Reshaping a minibinder against a VapC family toxin

The surface our binder covers is a stretch of helices and loops, with a greasy patch of phenylalanines and leucines flanked by charged side chains. It belongs to a bacterial VapC family toxin from a type II toxin-antitoxin system.

Here is the target: MSLLLDTHAFAWFFLGTGLPRSVRELIEDYEAEIFVSAISAYEIALKYRLGLWPDAGPLVAEFDILTEQAHFQTLDVCAHHAIRAGLLATVHRDPFDRIIVAQAGAERLRIVSKDRQLGALGAEVVWV

And here is the starting binder, 63 residues long: MSESEYIERVREAFERFLEAFKKAKSSEEKKEAFKRFRDVYEKNKGAGLELFREALSILREHR

Folding the sequences together gives this model.
């Protein structure tokens, strides 16, 4: 099973809070193929710098080793991902969500996210 | 309770995880050993992130 974590699912998995048991077990399945977007690294670092997410410091400091040890694959943001995100039909506000949804569509991944509204952008969303 | 007490509980659980993982005979037993460790990690405020990522690496490197 190939899954793209949204930023909060990634963060909550490592911070040990905020995920239902079923979602944690889905991510922990060692046969699962787990991706995290490079845009999530940017979102985490930005919110930490702005003081909006003070708990995220360890994620900023250790992003690469966390993904490496968890065997997550970092998904680069290509120009066609960005164009696809810009063209999404709904006027969804958060550019981070638009990039993640566009990447999931282009790479044929399901998204792990608490935000069911990502389905309105065309994503297949997994939560519980 | 202090940060060092949370980390010590997590470290003890990590040692039990290593022992149970070595004795495990199936992927289900390996998953259960990891789940017990993860439950302790969460109960202790996510203290000891390095132990969590090491446990996950061990789980992911085995079939």
């Amino acid at each position: 099973m190939s899954l793209l974590l949204d930023t909060h699912a990634f963060a909550w998995f490592f911070l040990g809070t905020g995920l239902p048991r079923s979602v944690r077990e889905l991510i922990e399945d060692y046969e699962a193929e787990i991706f995290v977007s490079a845009i999530s690294a940017y979102e985490i670092a930005l919110k930490y710098r702005l003081g909006l997410w003070p708990d995220a410091g360890p994620l900023v400091a250790e992003f690469d080793i966390l993904t490496e040890q968890a065997h997550f694959q970092t998904l680069d943001v290509c120009a066609h991902h960005a164009i696809r995100a810009g063209l999404l039909a709904t006027v969804h506000r958060d550019p981070f969500d638009r990039i993640i949804v566009a990447q999931a569509g282009a790479e044929r991944l399901r998204i792990v996210s608490k935000d069911r509204q990502l389905g309105a952008l065309g994503a297949e969303v997994v939560w519980v | 309770m202090s940060e060092s007490e949370y980390i010590e509980r997590v470290r003890e659980a990590f040692e039990r995880f290593l022992e149970a993982f070595k004795k495990a005979k199936s992927s289900e037993e390996k998953k259960e050993a990891f789940k017990r460790f993860r439950d302790v990690y969460e109960k202790n405020k996510g203290a000891g992130l390095e132990l969590f990522r090491e446990a996950l690496s061990i789980l992911r490197e085995h079939r």

Nothing is measured in a lab; the structures and every outcome are a computer model's predictions.

The binder's second helix faces target Arg21, Arg24, Glu25 and Glu28, while its third lies across target Phe13, Phe14, Leu66 and Ala70 and reaches toward Tyr30. Each variant makes its swaps in the incumbent, the best design so far. Swapped residues are always the binder's, and their contact partners are the target's.

Variant 1. We begin with Leu56Val, on the third helix, where leucine rests against Phe13 and Ala70. With it in place, predicted binding is weaker than for the incumbent. Valine keeps both partners, though binder Arg38 loses its salt bridge to Glu25. The smaller side chain probably fills this hydrophobic space less well.

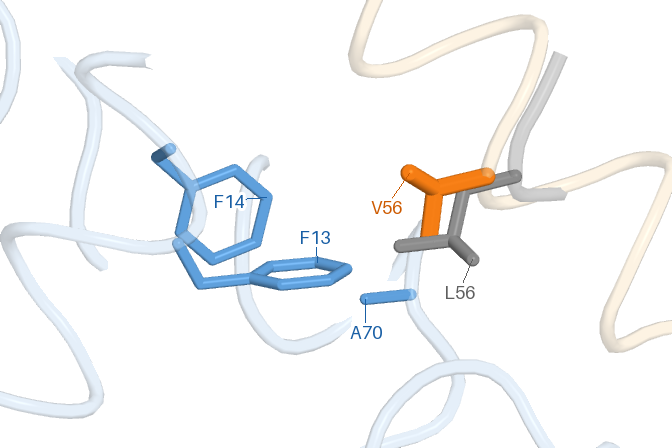
Leu56Val beside target Phe13, Phe14 and Ala70, with the old side chain gray, the new one orange and target residues blue. Here and below, any dashes link polar atoms that lie close in one sampled model; the discussion ignores those that don't recur across predictions.

Variant 2 is Glu42Gln + Arg60Val. Glu42, on the second helix, touches Gly16 and forms a salt bridge with Arg24. Arg60, on the third, hydrogen-bonds to the backbone of Ile27 and Ala70 and leans on Tyr30 and His71. Where these swaps are made, predicted affinity falls steeply, and the model finds no reliable placement. Valine cannot supply arginine's hydrogen bonds, a plausible cause, but the swaps are not tested apart.

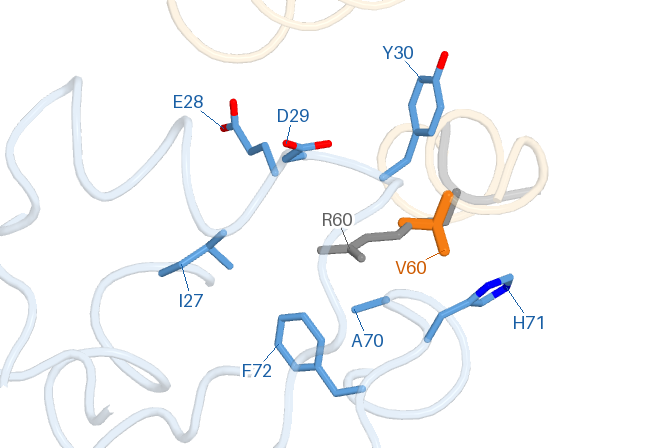
Arg60Val, superimposed on the incumbent's pose, with target Ile27 through Tyr30 and Ala70 through Phe72.

Variant 3 is Lys35Arg + Phe52Ala. Lys35, on the second helix, only grazes Glu25, while Phe52, on the third, sits against Phe13 and Phe14. The pair leaves the binder's modelled hold far looser, with no trustworthy docking. Stripping an aromatic ring from the greasy patch seems likelier to matter than exchanging one positive side chain for another.

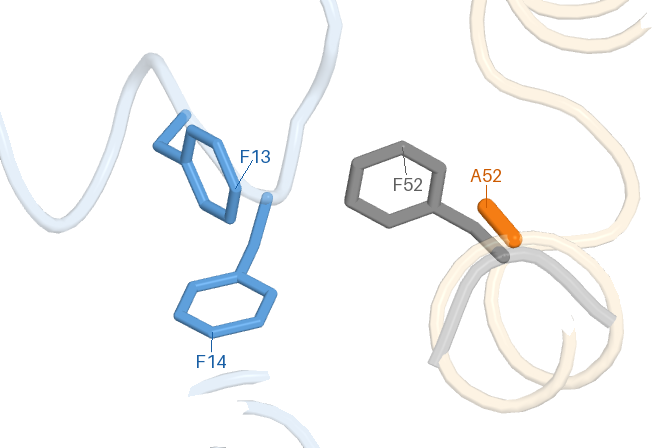
Phe52Ala with target Phe13 and Phe14.

Variant 4 is Lys31Leu + Phe34Ala, both on the second helix, where the lysine lies against Tyr30 and the phenylalanine against Glu28. The binder is now expected to bind much less readily, and its position on the target becomes uncertain. Alanine may leave a gap where the ring covered Glu28, although the lysine swap could contribute.

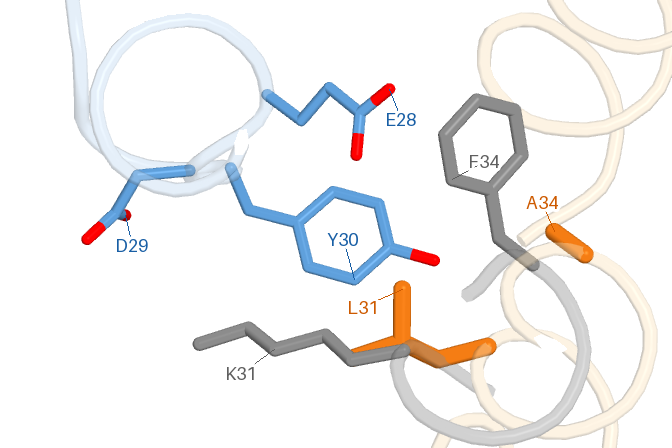
Lys31Leu + Phe34Ala with target Glu28, Asp29 and Tyr30.

Variant 5 is Arg53Lys + Arg60Leu. Arg53, on the third helix, pairs with Glu62, hydrogen-bonds to Gln69 and lies along Ile65 and Leu66; Arg60 makes the backbone hydrogen bonds we saw earlier. This design likely ranks below the incumbent in predicted binding, and it has no dependable pose. Lysine keeps the charge but offers fewer hydrogen bonds, and leucine's side chain offers none, so either could be responsible.

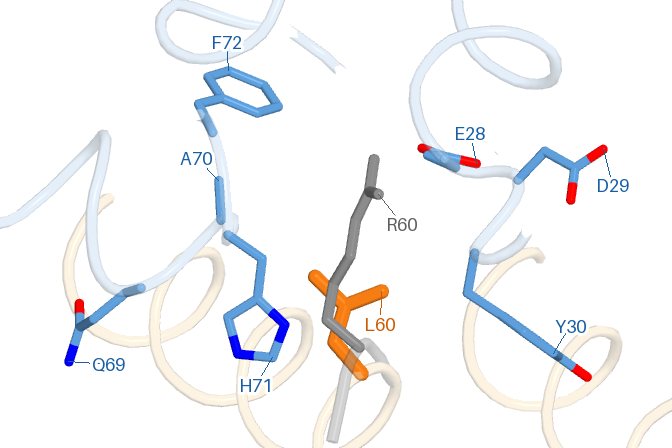
Arg60Leu with target Glu28 through Tyr30 and Gln69 through Phe72.

Variant 6 is His62Leu, at the end of the third helix, where histidine has no lasting contact with the target. With it in place, computed binding is about the same as the incumbent's. Leucine reaches Tyr30, and binder Leu56 picks up Phe14, but a contact at the rim apparently adds little. We keep the starting design.

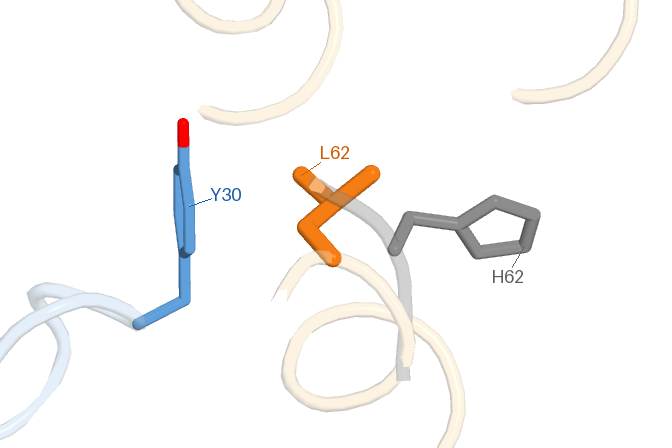
His62Leu with target Tyr30.

Variant 7 is Glu42Asp + Glu61Arg. Glu42 touches Gly16 and pairs with Arg24, while Glu61, on the third helix, just brushes His71. With these swaps, predicted affinity slips. Aspartate keeps the salt bridge but no longer lies against Gly16 or Arg24, and binder Tyr41 also loses Gly16. Arg61 still only brushes His71. Thinner packing around position 42 may be the cost, though the charge reversal at 61 cannot be excluded.

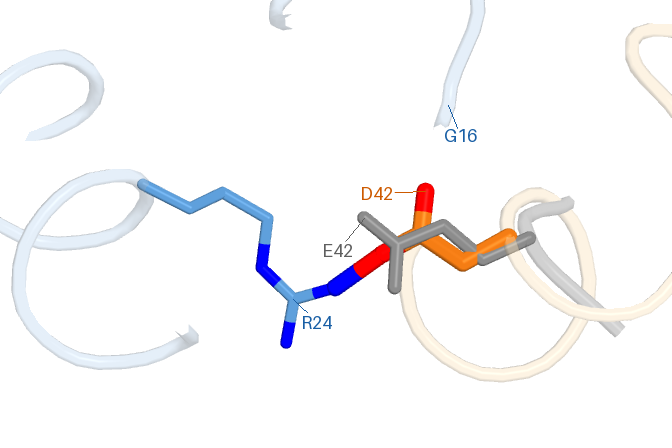
Glu42Asp with target Gly16 and Arg24.

Variant 8 is Phe34Trp + Leu59Tyr. Phe34 covers Glu28, and Leu59, on the third helix, meets Tyr30. Together they leave the modelled hold tighter, giving us a new incumbent. Tryptophan still covers Glu28 and adds a hydrogen bond to it, which its ring NH makes possible. Tyr59 merely skims Glu28, and binder Lys31 lets go of Tyr30. The new hydrogen bond is an appealing explanation, but the credit belongs to the pair.

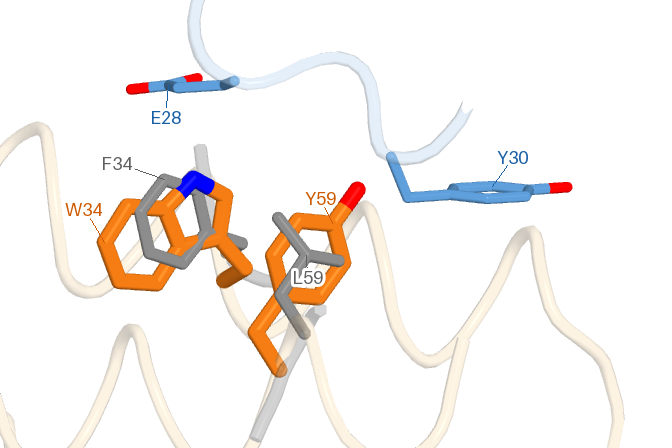
Phe34Trp + Leu59Tyr with target Glu28 and Tyr30.

Variant 9 is Glu42Asp + Arg53Met. Glu42 again starts against Gly16 and Arg24, and Arg53 is bonded to Glu62 and Gln69. The binder is now predicted to bind far less readily. Aspartate retains Gly16 and the salt bridge. Methionine settles against Phe14, Leu66, Gln69 and Ala70 but gives up arginine's polar bonds, and binder Ser57 loses Gln69. Grease alone seems a poor substitute at 53, though the aspartate may share the blame.

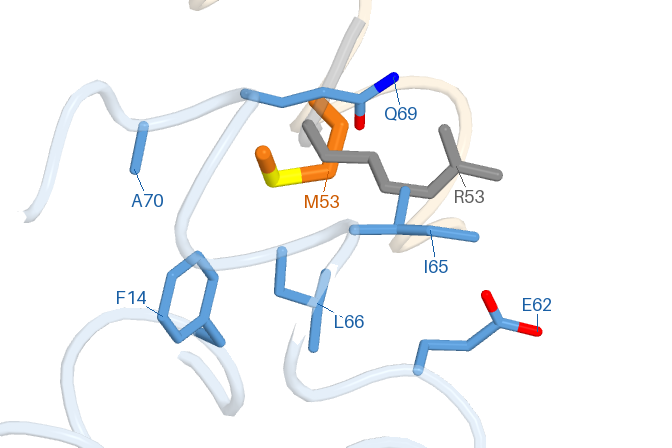
Arg53Met with target Phe14, Glu62, Ile65, Leu66, Gln69 and Ala70.

Variant 10 revisits His62Leu in the new incumbent, where the histidine still has no steady partner. It likely ranks alongside the incumbent in predicted binding. Leu62 and binder Tyr59 both meet Tyr30, and Arg60 adds backbone hydrogen bonds to Asp29 and Ala32, while binder Asp39 loses its salt bridge to Arg21. Gains and losses may cancel, and histidine stays.

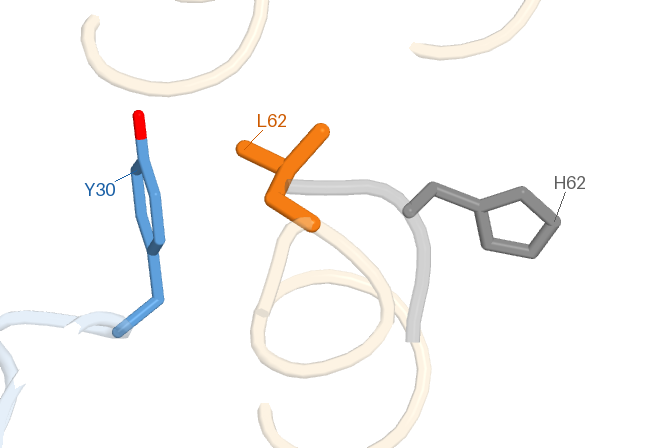
His62Leu with target Tyr30.

Variant 11 is Arg38Leu + Arg63Tyr. Arg38, on the second helix, pairs with Glu28 and lies against Arg24, close to the like charge of Arg21. Arg63, the binder's last residue, touches Tyr30. With these in place, predicted binding is far weaker, and no convincing complex emerges. Leucine removes a possible repulsion but also the salt bridge, which may matter more; the tyrosine's share is unknown.

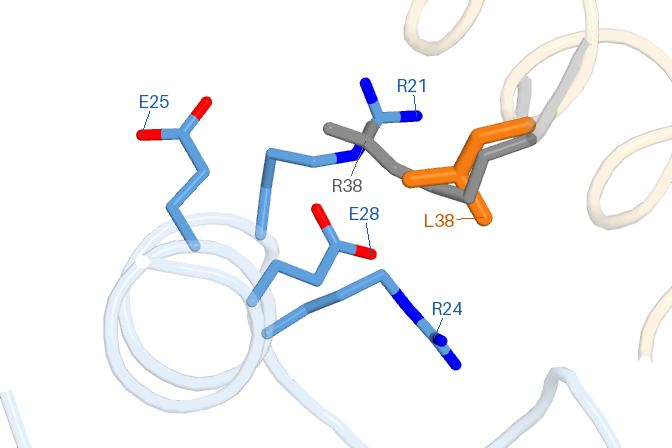
Arg38Leu with target Arg21, Arg24, Glu25 and Glu28.

Variant 12 is Lys35Arg + Glu61Gly, replacing residues that only graze Glu25 and His71, respectively. Here computed affinity climbs, and this becomes the incumbent. Arg35 forms a salt bridge with Glu25, plausibly through its longer reach, while Gly61 stays marginal. Binder Leu56 gains Phe14, Tyr59 gains Tyr30, and Arg60 shifts its packing from Ala70 and His71 to Glu28. Either swap could be behind the gain, but arginine at 35 is evidently tolerated, which points back to Phe52Ala in variant 3.

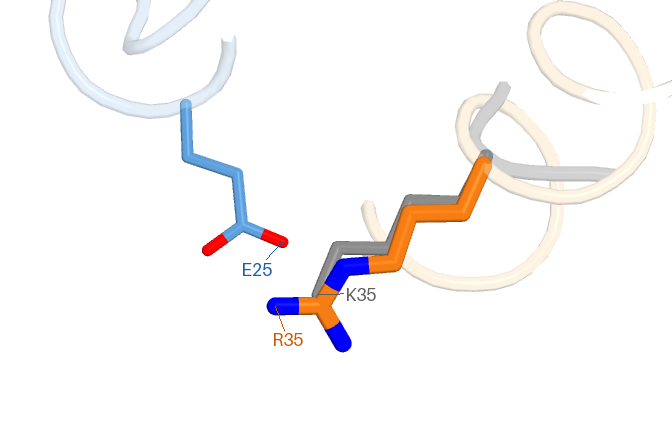
Lys35Arg with target Glu25.

Variant 13 is Tyr41Trp, on the second helix, where tyrosine hydrogen-bonds to the backbone of Phe14 and touches Gly16. This swap leaves the predicted hold tighter, and we carry it forward. Tryptophan gives up the hydrogen bond but spreads over Phe14, Leu15 and Gly16. Nearby, binder Arg38 pairs with Glu25 and eases away from the charge of Arg24, while Glu42 loses Gly16. Broader nonpolar coverage appears to be worth more than the lost bond.

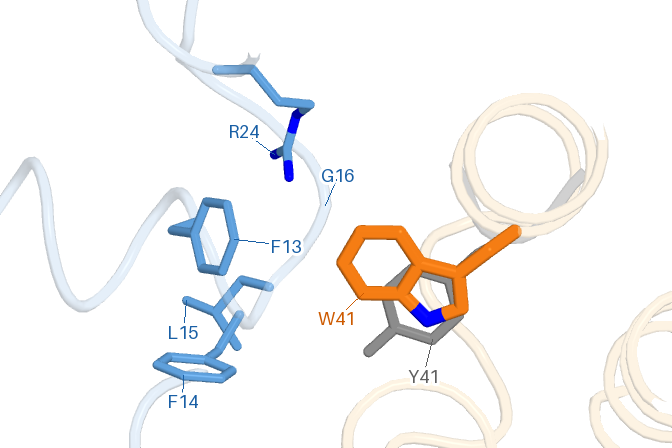
Tyr41Trp with target Phe13 through Gly16 and Arg24.

Variant 14 is Leu56Ile, where leucine now touches Phe13, Phe14 and Ala70. The binder is expected to bind about as before, so leucine stays. Isoleucine keeps Phe13 and Ala70 but loses Phe14, and binder Arg60 regains His71. Set beside valine, this suggests that size matters more here than branching.

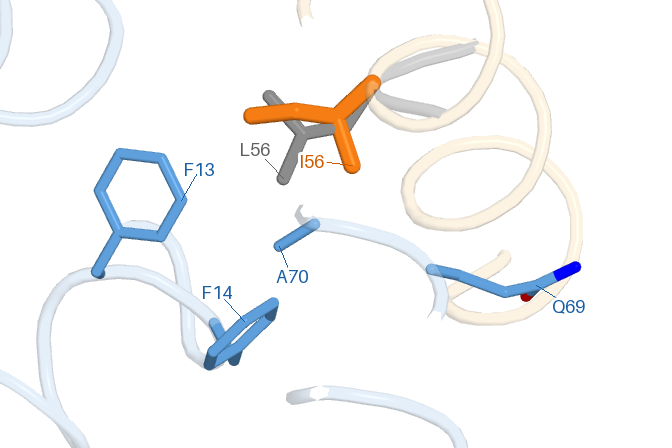
Leu56Ile with target Phe13, Phe14, Gln69 and Ala70.

Variant 15 is Arg63Leu, where the terminal arginine lies against Tyr30 and Glu31. In predicted binding it likely ranks level with the incumbent, which we keep. Leucine holds on to Tyr30 alone, and binder Arg35 loses its bridge to Glu25. The tail seems undemanding, and that bridge may be dispensable.

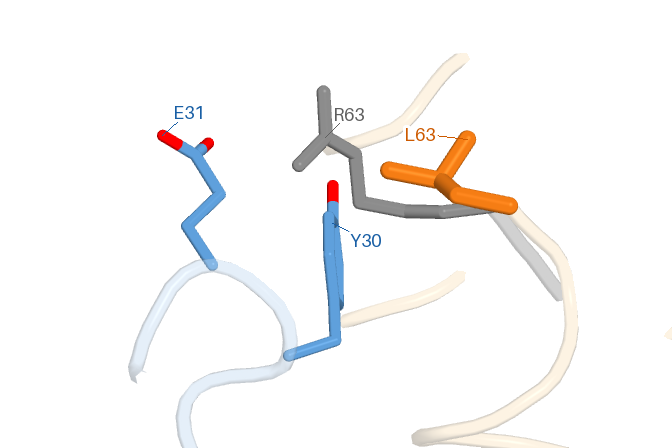
Arg63Leu with target Tyr30 and Glu31.

Variant 16 is Glu42Leu, where glutamate now lies against Arg24 and pairs with its charge. With leucine in place, predicted binding is stronger, and this becomes the incumbent. The salt bridge is gone, but leucine covers both Arg24 and Gly16. An exposed charge pair may be worth less than snug nonpolar contact, which would also fit the poorer showing of the variants with the shorter aspartate.

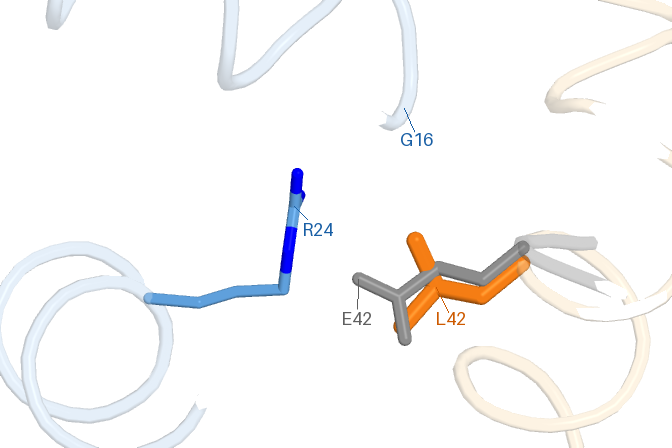
Glu42Leu with target Gly16 and Arg24.

That design is the overall best, carrying Phe34Trp + Lys35Arg + Tyr41Trp + Glu42Leu + Leu59Tyr + Glu61Gly. Its predicted binding is far better than the starting design's, and the model is confident of its interface.

Here is its sequence: MSESEYIERVREAFERFLEAFKKAKSSEEKKEAWRRFRDVWLKNKGAGLELFREALSIYRGHR

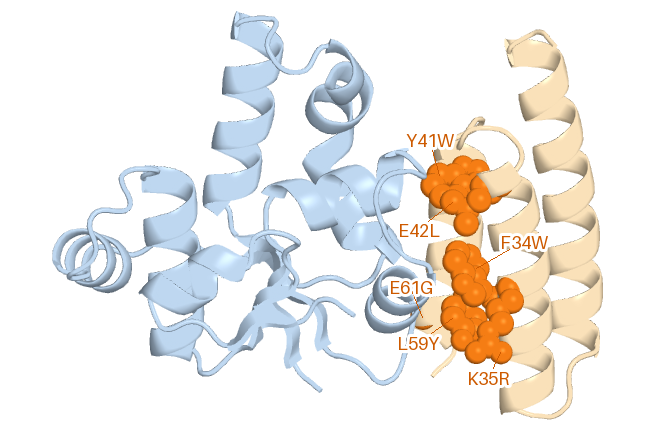
The whole final complex, with the target pale blue, the binder pale orange and side chains that differ from the start as orange spheres.

So what does this target want? The predictions favor generous hydrophobic cover from target Phe13 to Gly16: tryptophan at binder position 41, leucine at 42, phenylalanine at 52, and leucine or isoleucine at 56, with Leu49 alongside. Around that core, the favored designs have tryptophan at 34 and arginines at 35 and 38 facing target Glu25 and Glu28, arginine at 53 for target Glu62 and Gln69, and arginine at 60 to hydrogen-bond to the target's backbone. The evidence at 34, 35, 38, 52, 53 and 60 comes from paired swaps, so it is less certain.

The predictions argue against shrinking the side chains at 34, 42, 52 and 56, and against replacing the arginines at 38, 53 and 60. Leucine at 62 or 63, beside target Tyr30, makes little computed difference.